The target is chemosensory protein CSP2 from Olethreutinae, a group of moths. The site considered here lies toward its C-terminal end, where helices and loops present a mix of nonpolar and charged side chains.

The target sequence is: MRLLILLSLGLFAGTMAGDIEDMFKVDPEPLLKDQDKWKVLFECLMDRAPCGEYQIVRDTLPKVLASKCEQCTPEQKEKLDNVVKAYLDKYPKDYAEIMNKYFPKPE

The binder is a nanobody (VHH) that starts as: EVQLLESGGGLVQPGGSLRLSCAASGFNFDFYEMSWVRQAPGKGPEWVSGISAVFGSTYYADSVKGRFTISRDNSKNTLYLQMNSLRAEDTAVYYCARGGRDDLELAMDRDYRGQGTLVTVSS

The predicted pose of the binder on its target:
């Protein structure tokens, strides 16, 4: 059990850096402008539909949120902060559902 | 509904310090970027500082950088502003607002800010 956790952390650290870069290749602009594209990603993140082209987001974003972006570069943190702000502004209810599912609770 | 209640304002001499608090309720505080905005008498609103929801990144207006420190305690649903080296030009009503710098014209909507707390910096 502890060995699997240590191996996962090692692989996670190396894999997560590359996965974060790949996740940021997904352009947020079409998602902000096209509600149908947003719904595809949203339903994928909620585990209600296949992810298709958004699989890298489904695989990476929960890890980033759970770790509070601890393995992000400062540039990646800033980009994600800006993207988070844009999605909160455009899709506030969906944003809240995603955060409730994936963001660690303080209690 | 969003409820924000600022406190900690008062009269202070130049060079002094104050700590403002903002108690939040009616929404999931952890999920939202929070800001302090101030409005001096006869002037428009000025964004002072913000703190991101997810990663706790902090941002400051140039006029307060190095003197003010924003923080949040998500376990208490509370936003803070530590104000040091206060100057006469810091005199204003300080508002806690849900949202960031780019949202501040919308965040000055009464639905997304508190009633304010007055800070007066005077001899």
């Amino acid at each position: 059990m502890r060995l699997l956790i240590l191996l996962s952390l090692g692989l996670f650290a190396g894999t997560m850096a590359g996965d974060i870069e790949d996740m940021f290749k997904v352009d947020p602009e079409p998602l902000l402008k096209d509600q149908d594209k947003w719904k595809v990603l949203f339903e994928c993140l909620m585990d209600r539909a296949p992810c298709g082209e958004y699989q890298i987001v489904r695989d990476t974003l929960p890890k980033v949120l759970a770790s509070k972006c601890e393995q992000c570069t400062p540039e990646q943190k800033e980009k994600l902060d800006n993207v988070v702000k844009a999605y909160l502004d455009k899709y506030p209810k969906d944003y809240a559902e995603i955060m409730n599912k994936y963001f660690p609770k303080p209690e | 509904e969003v409820q924000l209640l600022e406190s900690g304002g008062g009269l202070v001499q130049p060079g002094g310090s104050l700590r403002l608090s903002c108690a939040a309720s009616g929404f999931n505080f952890d999920f939202y970027e929070m800001s302090w905005v101030r409005q001096a008498p006869g002037k428009g609103p000025e964004w002072v500082s913000g703190i991101s929801a997810v990663f706790g990144s902090t941002y400051y207006a140039d006029s307060v950088k190095g003197r003010f420190t924003i923080s949040r305690d998500n376990s208490k649903n509370t936003l803070y502003l530590q104000m040091n080296s206060l100057r006469a030009e810091d005199t204003a009503v300080y508002y806690c607002a849900r949202g960031g710098r780019d949202d501040l014209e919308l965040a000055m909507d009464r639905d997304y800010r508190g009633q304010g707390t007055l800070v007066t910096v005077s001899s």

All structures and binding effects here are computed rather than measured, so they may be mistaken. Each trial makes one or more swaps in the current lead, the best design so far, and is judged against it.

What is the expected effect of Y32F with F55R on binding? The pair is expected to diminish it. These swaps remove a hydroxyl from the binder's CDR1 loop and put a positive charge in CDR2. Neither the starting design nor the variant can be placed reliably on the target, so contacts cannot explain the result.

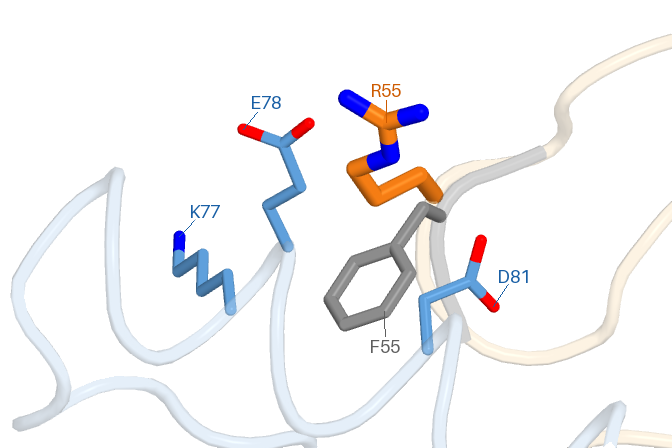
F55R near target K77, E78 and D81, with the old binder laid onto the new pose; close-ups show the old side chain in gray, the new one in orange and target residues in blue. Only one of the repeated predictions is pictured each time, with dashes for its possible hydrogen bonds; the text follows the consensus of the predictions, so the two can differ.

Is a variant with Y32K and V54A likely to keep, gain or lose binding? It is predicted to lose some. A CDR1 ring becomes a flexible, charged chain and a nonpolar CDR2 residue shrinks. The binding geometry stays uncertain, and neither swap can be blamed alone.

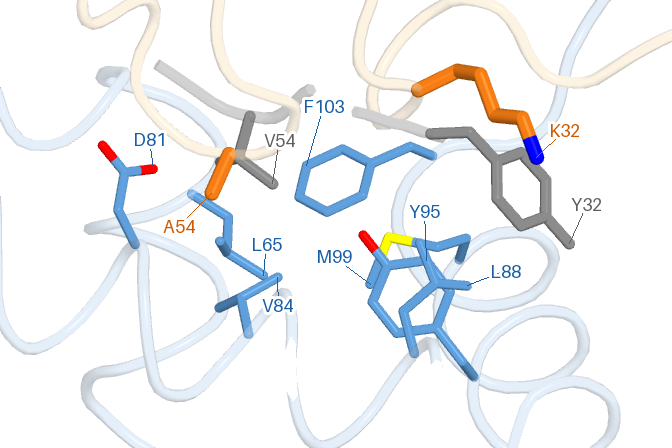
Y32K and V54A, with target L65, V84, L88, Y95 and F103.

If we make V54E, do we lose affinity? Yes, predicted affinity falls. This CDR2 position may prefer a nonpolar side chain to an acid, though there is no dependable model of the complex to support that inference.

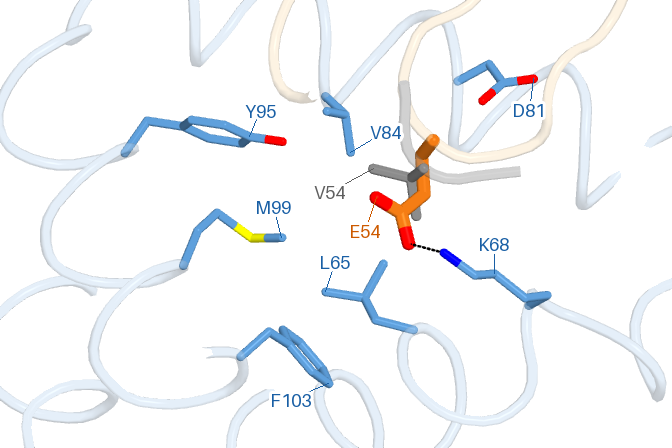
V54E, with target L65, K68, D81, V84 and F103.

Can F55Y be regarded as beneficial for engaging the target? No, it is predicted to be about neutral. Adding a hydroxyl to this CDR2 ring leaves the binder's placement unresolved, and the starting design remains the current lead.

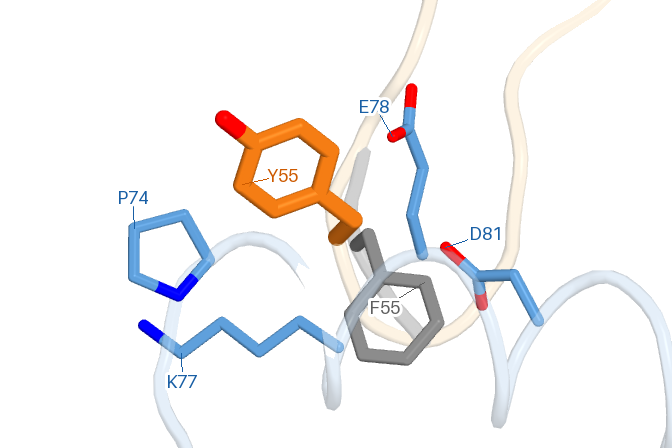
F55Y near target P74, K77, E78 and D81, with the old binder laid onto the new pose.

Does F31I weaken or strengthen binding? It greatly strengthens predicted binding, and the binder now takes a well-defined position. In CDR1, I31 rests against target Y95, A96 and M99 and makes a backbone hydrogen bond to Y95. The smaller, branched side chain probably fits this nonpolar helical patch better than a phenyl ring does. F31I is carried forward in the current lead.

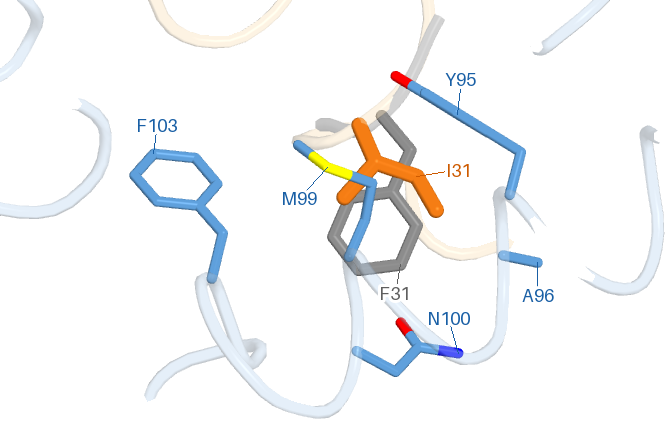
F31I, with target Y95, A96, M99, N100 and F103.

Does F55G improve recognition of the target? No, modelled recognition worsens sharply. In the current lead, F55 of CDR2 nestles among target V64, L65, K68, C69, K77 and L80. Glycine has no side chain to cover these nonpolar groups and lysine stems, and it loosens the backbone, which may be why the variant has no reliable placement.

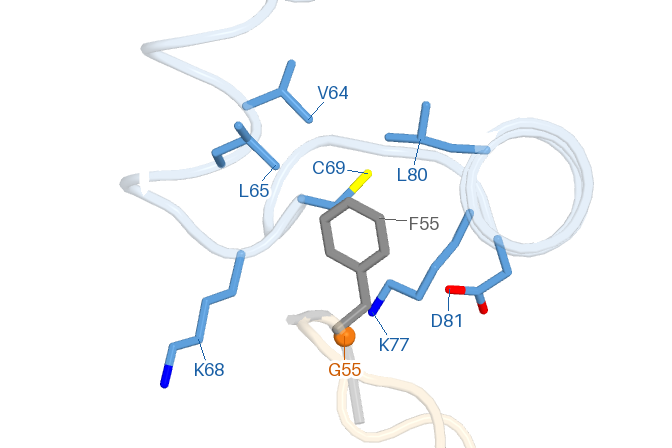
F55G laid onto the earlier design's pose, with target V64, L65, K68, C69, K77 and L80.

What should we expect V54Y to do to binding? It is expected to diminish it. Valine and tyrosine at this CDR2 position both touch target L65 and F103. Elsewhere, binder F55 loses contact with target V64, while binder N28 reaches target K105. The larger ring may shift the binder without finding new partners of its own.

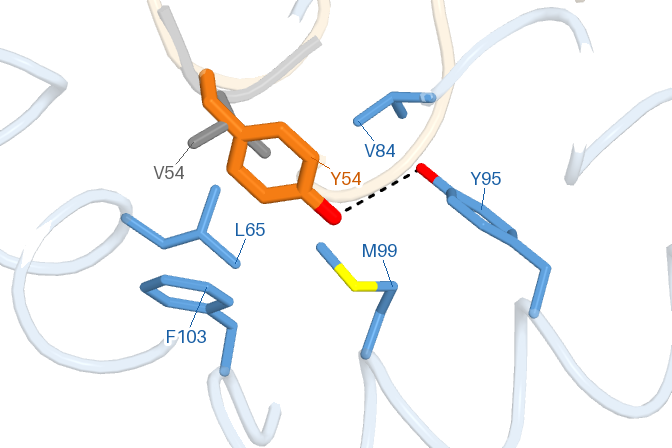
V54Y, with target L65, V84, Y95, M99 and F103.

Would the N28R variant keep, gain or lose binding? It is predicted to gain a great deal. N28 in CDR1 hydrogen-bonds to target N100. Arginine keeps that link, adds hydrogen bonds to the backbone of target M99, F103 and P104, and lies against K105. Its length and donor-rich tip plausibly suit the carbonyls exposed where a helix gives way to a loop.

The gain comes even though binder D30 gives up its salt bridge to target K105, touching P106 instead. Binder F55 also loses target V64, and binder R101 comes near the like charge of target K85. N28R joins F31I in the current lead.

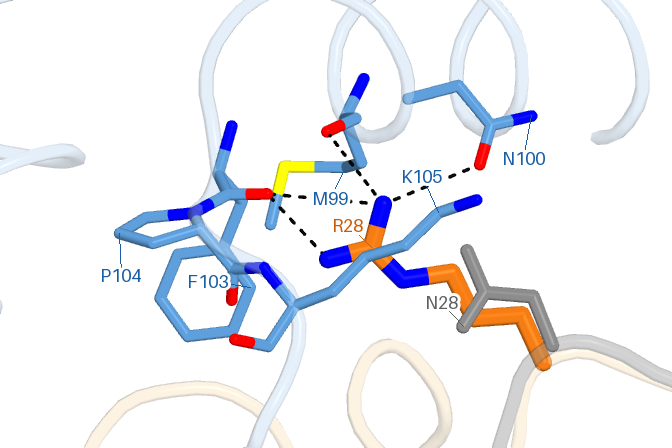
N28R, with target M99, N100, F103, P104 and K105.

If we make R110K, does affinity drop? No, computed affinity is about the same. Neither residue at this CDR3 position makes lasting contact with the target, so exchanging one positive side chain for another probably matters little. The current lead is unchanged.

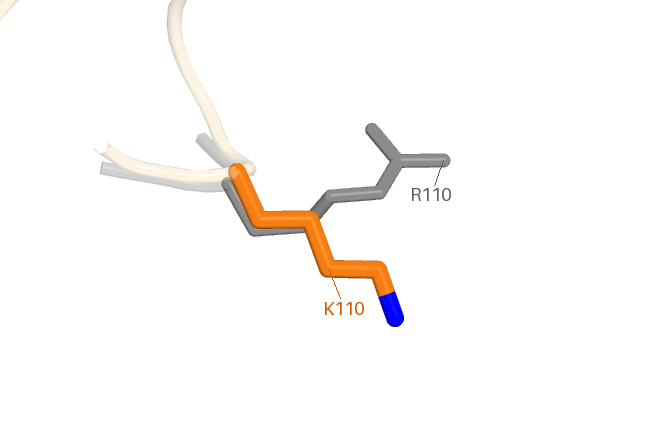
R110K, with no target residue close enough to be drawn.

Is F55G beneficial for engaging the target now that binder R28 is present? No, it is predicted to be highly detrimental. The binder's ring lies against target K68, C69, K77, L80 and D81, and without it the pose again becomes uncertain. The added CDR1 bonds apparently cannot make up for an empty spot in CDR2.

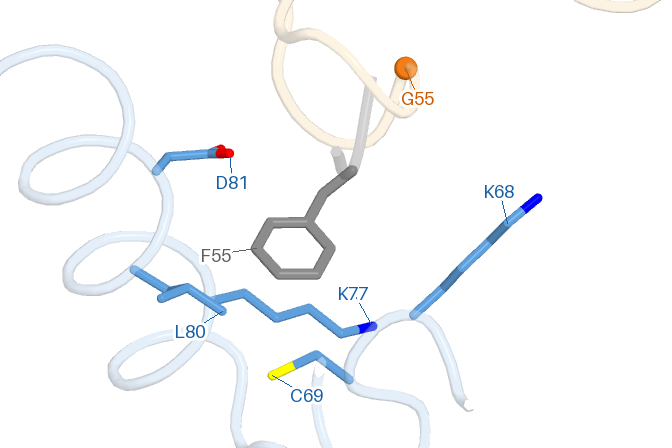
F55G laid onto the earlier design's pose, with target K68, C69, K77, L80 and D81.

Do I31D and F55V together weaken or strengthen binding? They weaken it severely in the prediction. Binder D31 still touches target Y95, but lacks isoleucine's backbone hydrogen bond and its contacts with A96 and M99. Binder V55 keeps target K77 and D81, adding a backbone hydrogen bond to D81, but no longer reaches K68, C69 or L80.

Binder R28 also loses its bonds to the backbone of target M99 and P104, although binder D30 regains its salt bridge with target K105. Reduced nonpolar contact in both loops is a likely cause, but each swap's share is unknown.

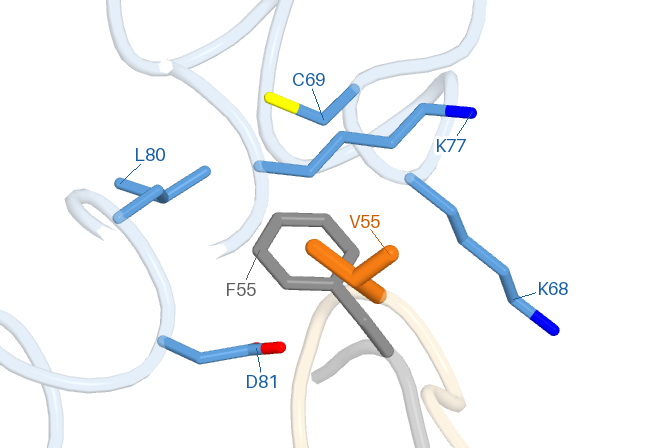
F55V, with target K68, C69, K77, L80 and D81.

Does F55R on its own confer better recognition? No, predicted recognition is far worse. Phenylalanine's fit against target K68, C69, K77, L80 and D81 gives way to a complex too uncertain to interpret. A positive charge is plausibly unwelcome on a partly nonpolar patch flanked by lysines.

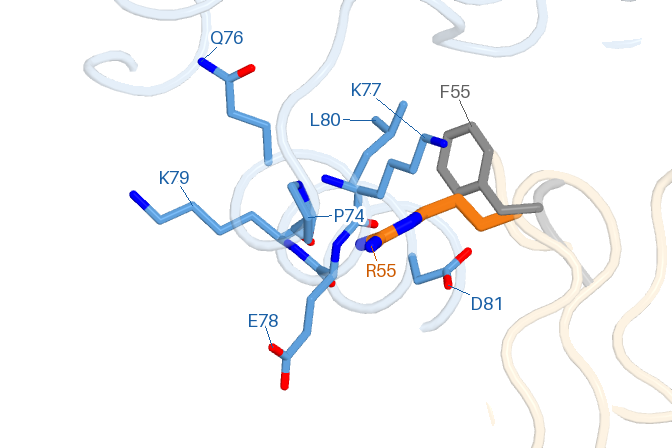
F55R laid onto the earlier design's pose, with target K77, E78, L80 and D81.

What effect are F55M and R101E expected to have on binding? Together they are expected to have essentially none. Binder M55 keeps the ring's contacts with target C69, K77, L80 and D81, losing K68. In CDR3, R101 touches target K85 and makes a backbone hydrogen bond to it despite their like charges, whereas E101 has no steady partner.

Binder V54 also picks up target L65, and binder D103 nears the like charge of target D89. Methionine seems a workable substitute for the ring, though the swaps could be offsetting each other. Neither is kept.

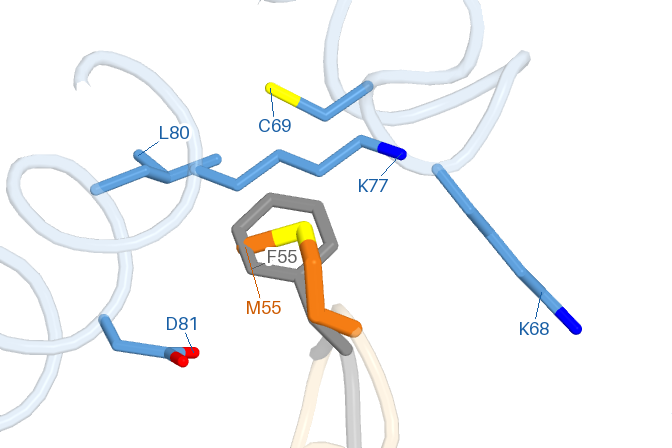
F55M, with target K68, C69, K77, L80 and D81.

Is the R28D variant expected to keep, gain or lose binding? It is expected to lose heavily. Aspartate forms a salt bridge with target K105 but gives up arginine's hydrogen bonds to N100 and the backbone of M99, F103 and P104. Binder E33 also loses its salt bridge to target K85, and binder F55 its contact with target D81. A short acid cannot donate to backbone carbonyls, which probably outweighs the new charge pair.

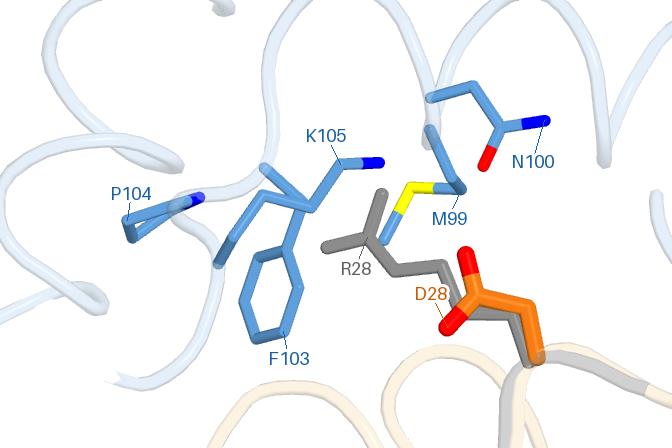
R28D, with target M99, N100, F103, P104 and K105.

If we make E33W, do we lose affinity? Yes, modelled affinity falls. E33 in CDR1 forms a salt bridge with target K85, while tryptophan simply leans on D81 and K85. Binder S52 gains packing against target D81, and binder R101 loses its packing against K85. Charge pairing appears to be worth more here than bulk.

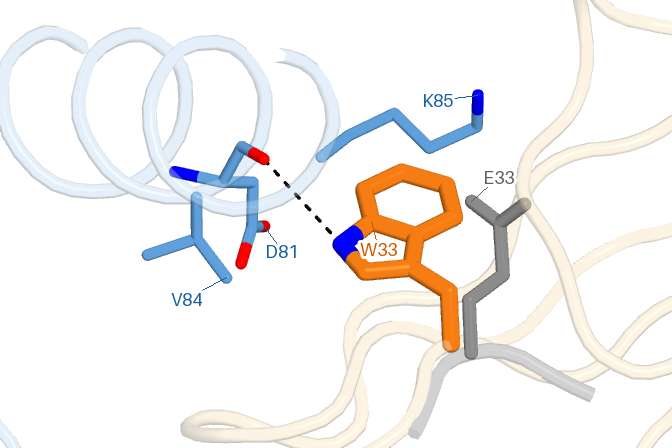
E33W, with target D81, V84 and K85.

Can Y32L be considered helpful for engaging the target? No, it is predicted to be very harmful. Both residues at this CDR1 position touch target L88, and the only other change is that binder R101 no longer sits close to the charge of target K85. The contacts do not explain so large a loss.

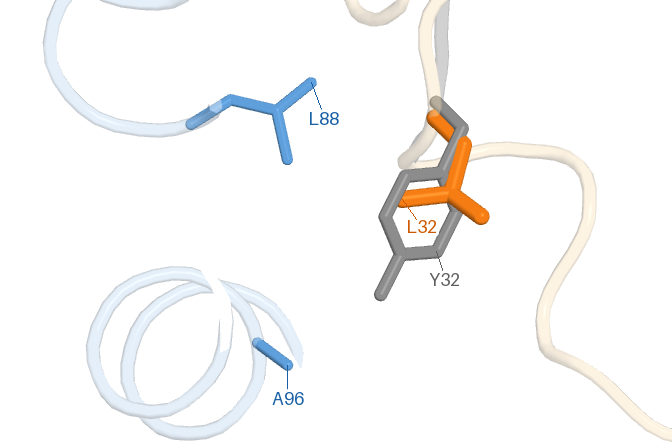
Y32L, with target L88 and A96.

Does R28A weaken or strengthen binding? It greatly weakens predicted binding, and the binder's position becomes uncertain. A methyl group cannot reproduce arginine's hydrogen bonds to target N100 and the nearby backbone. Since alanine brings no negative charge, this suggests that losing arginine is costly in itself.

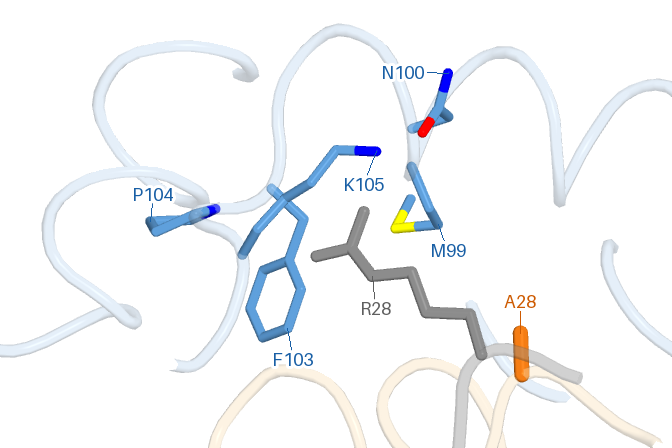
R28A, with target M99, N100, F103, P104 and K105.

Do S52R and F55I together confer improved recognition? Yes, predicted recognition improves. In CDR2, S52 hydrogen-bonds to target D81, whereas R52 forms a salt bridge with D81, hydrogen-bonds to N82 and lies along D81 and K85. Binder I55 retains the ring's contacts with target C69, K77, L80 and D81, though not K68.

Elsewhere, binder I31 gains target F103, and binder R101 no longer presses on the like-charged target K85, while binder E33 and D103 approach the acidic target D89. The new polar bonds offer a plausible explanation, but neither swap is tested alone. Both enter the current lead.

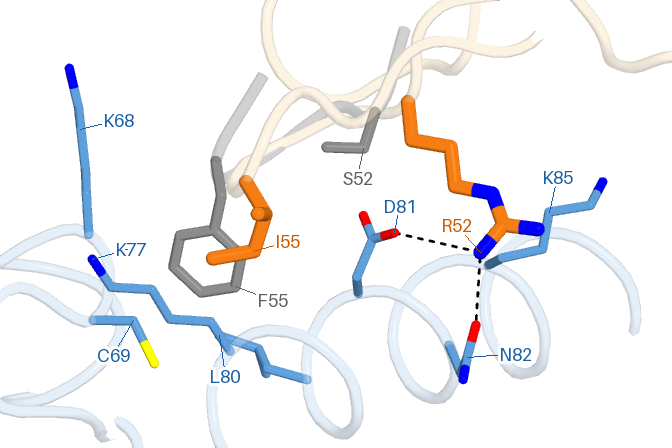
S52R and F55I, with target C69, K77, L80, D81, N82 and K85.

What is the expected effect of R28N on binding? Restoring the original residue is expected to diminish it. Asparagine still hydrogen-bonds to target N100 and the F103 backbone and touches K105, but misses the backbone of M99 and P104, probably because it is shorter. Binder D30 recovers its salt bridge to target K105 while leaving F103 and P106, and binder I31 loses target A96. The current lead keeps R28.

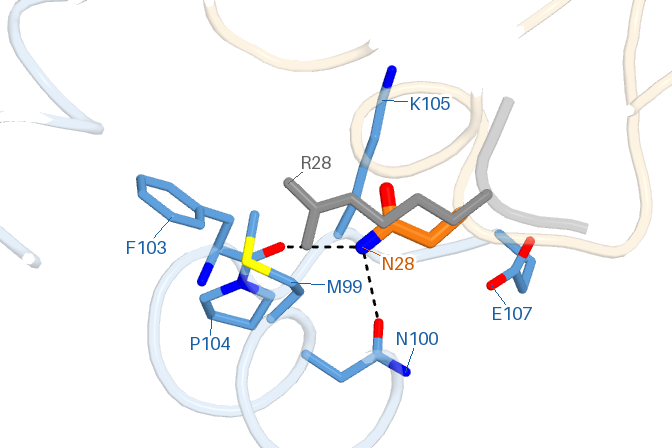
R28N, with target M99, N100, F103, P104, K105 and E107.

The best design overall carries N28R, F31I, S52R and F55I. It is predicted to bind far better than the starting design, with a confidently modelled interface.

Its sequence is: EVQLLESGGGLVQPGGSLRLSCAASGFRFDIYEMSWVRQAPGKGPEWVSGIRAVIGSTYYADSVKGRFTISRDNSKNTLYLQMNSLRAEDTAVYYCARGGRDDLELAMDRDYRGQGTLVTVSS

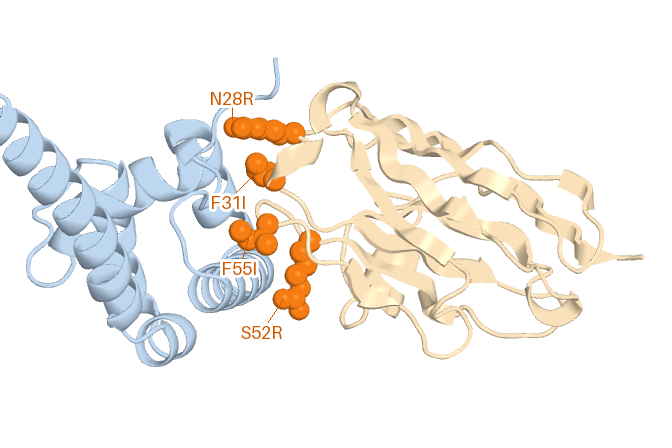
The whole final complex, with the target in pale blue, the binder in pale orange and the side chains that differ from the start as orange spheres.

For this target, the predictions favor an interface carried by CDR1 and CDR2. In CDR1, they favor arginine at position 28, a long hydrogen-bond donor that reaches target N100 and the surrounding backbone, and isoleucine at 31 against target Y95, A96, M99 and F103. They also favor keeping binder Y32 beside target L88 and binder E33 paired with target K85.

In CDR2, the preferred residue at 54 is a compact valine, which meets target V84 and F103. Position 55 appears to need a sizeable nonpolar side chain that reaches target C69 and L80. Phenylalanine serves, as do methionine and isoleucine alongside their partner swaps. Arginine at 52, facing target D81 and N82, is favored in combination with binder I55.

The predictions argue against shorter or acidic residues at binder position 28, a return to phenylalanine at 31, leucine at 32, tryptophan at 33, glutamate or tyrosine at 54, glycine or arginine at 55, and the pairing of D31 with V55. Overall, they favor well-fitted nonpolar side chains on the target's nonpolar patches, with charged ones placed where they meet an opposite charge or exposed backbone.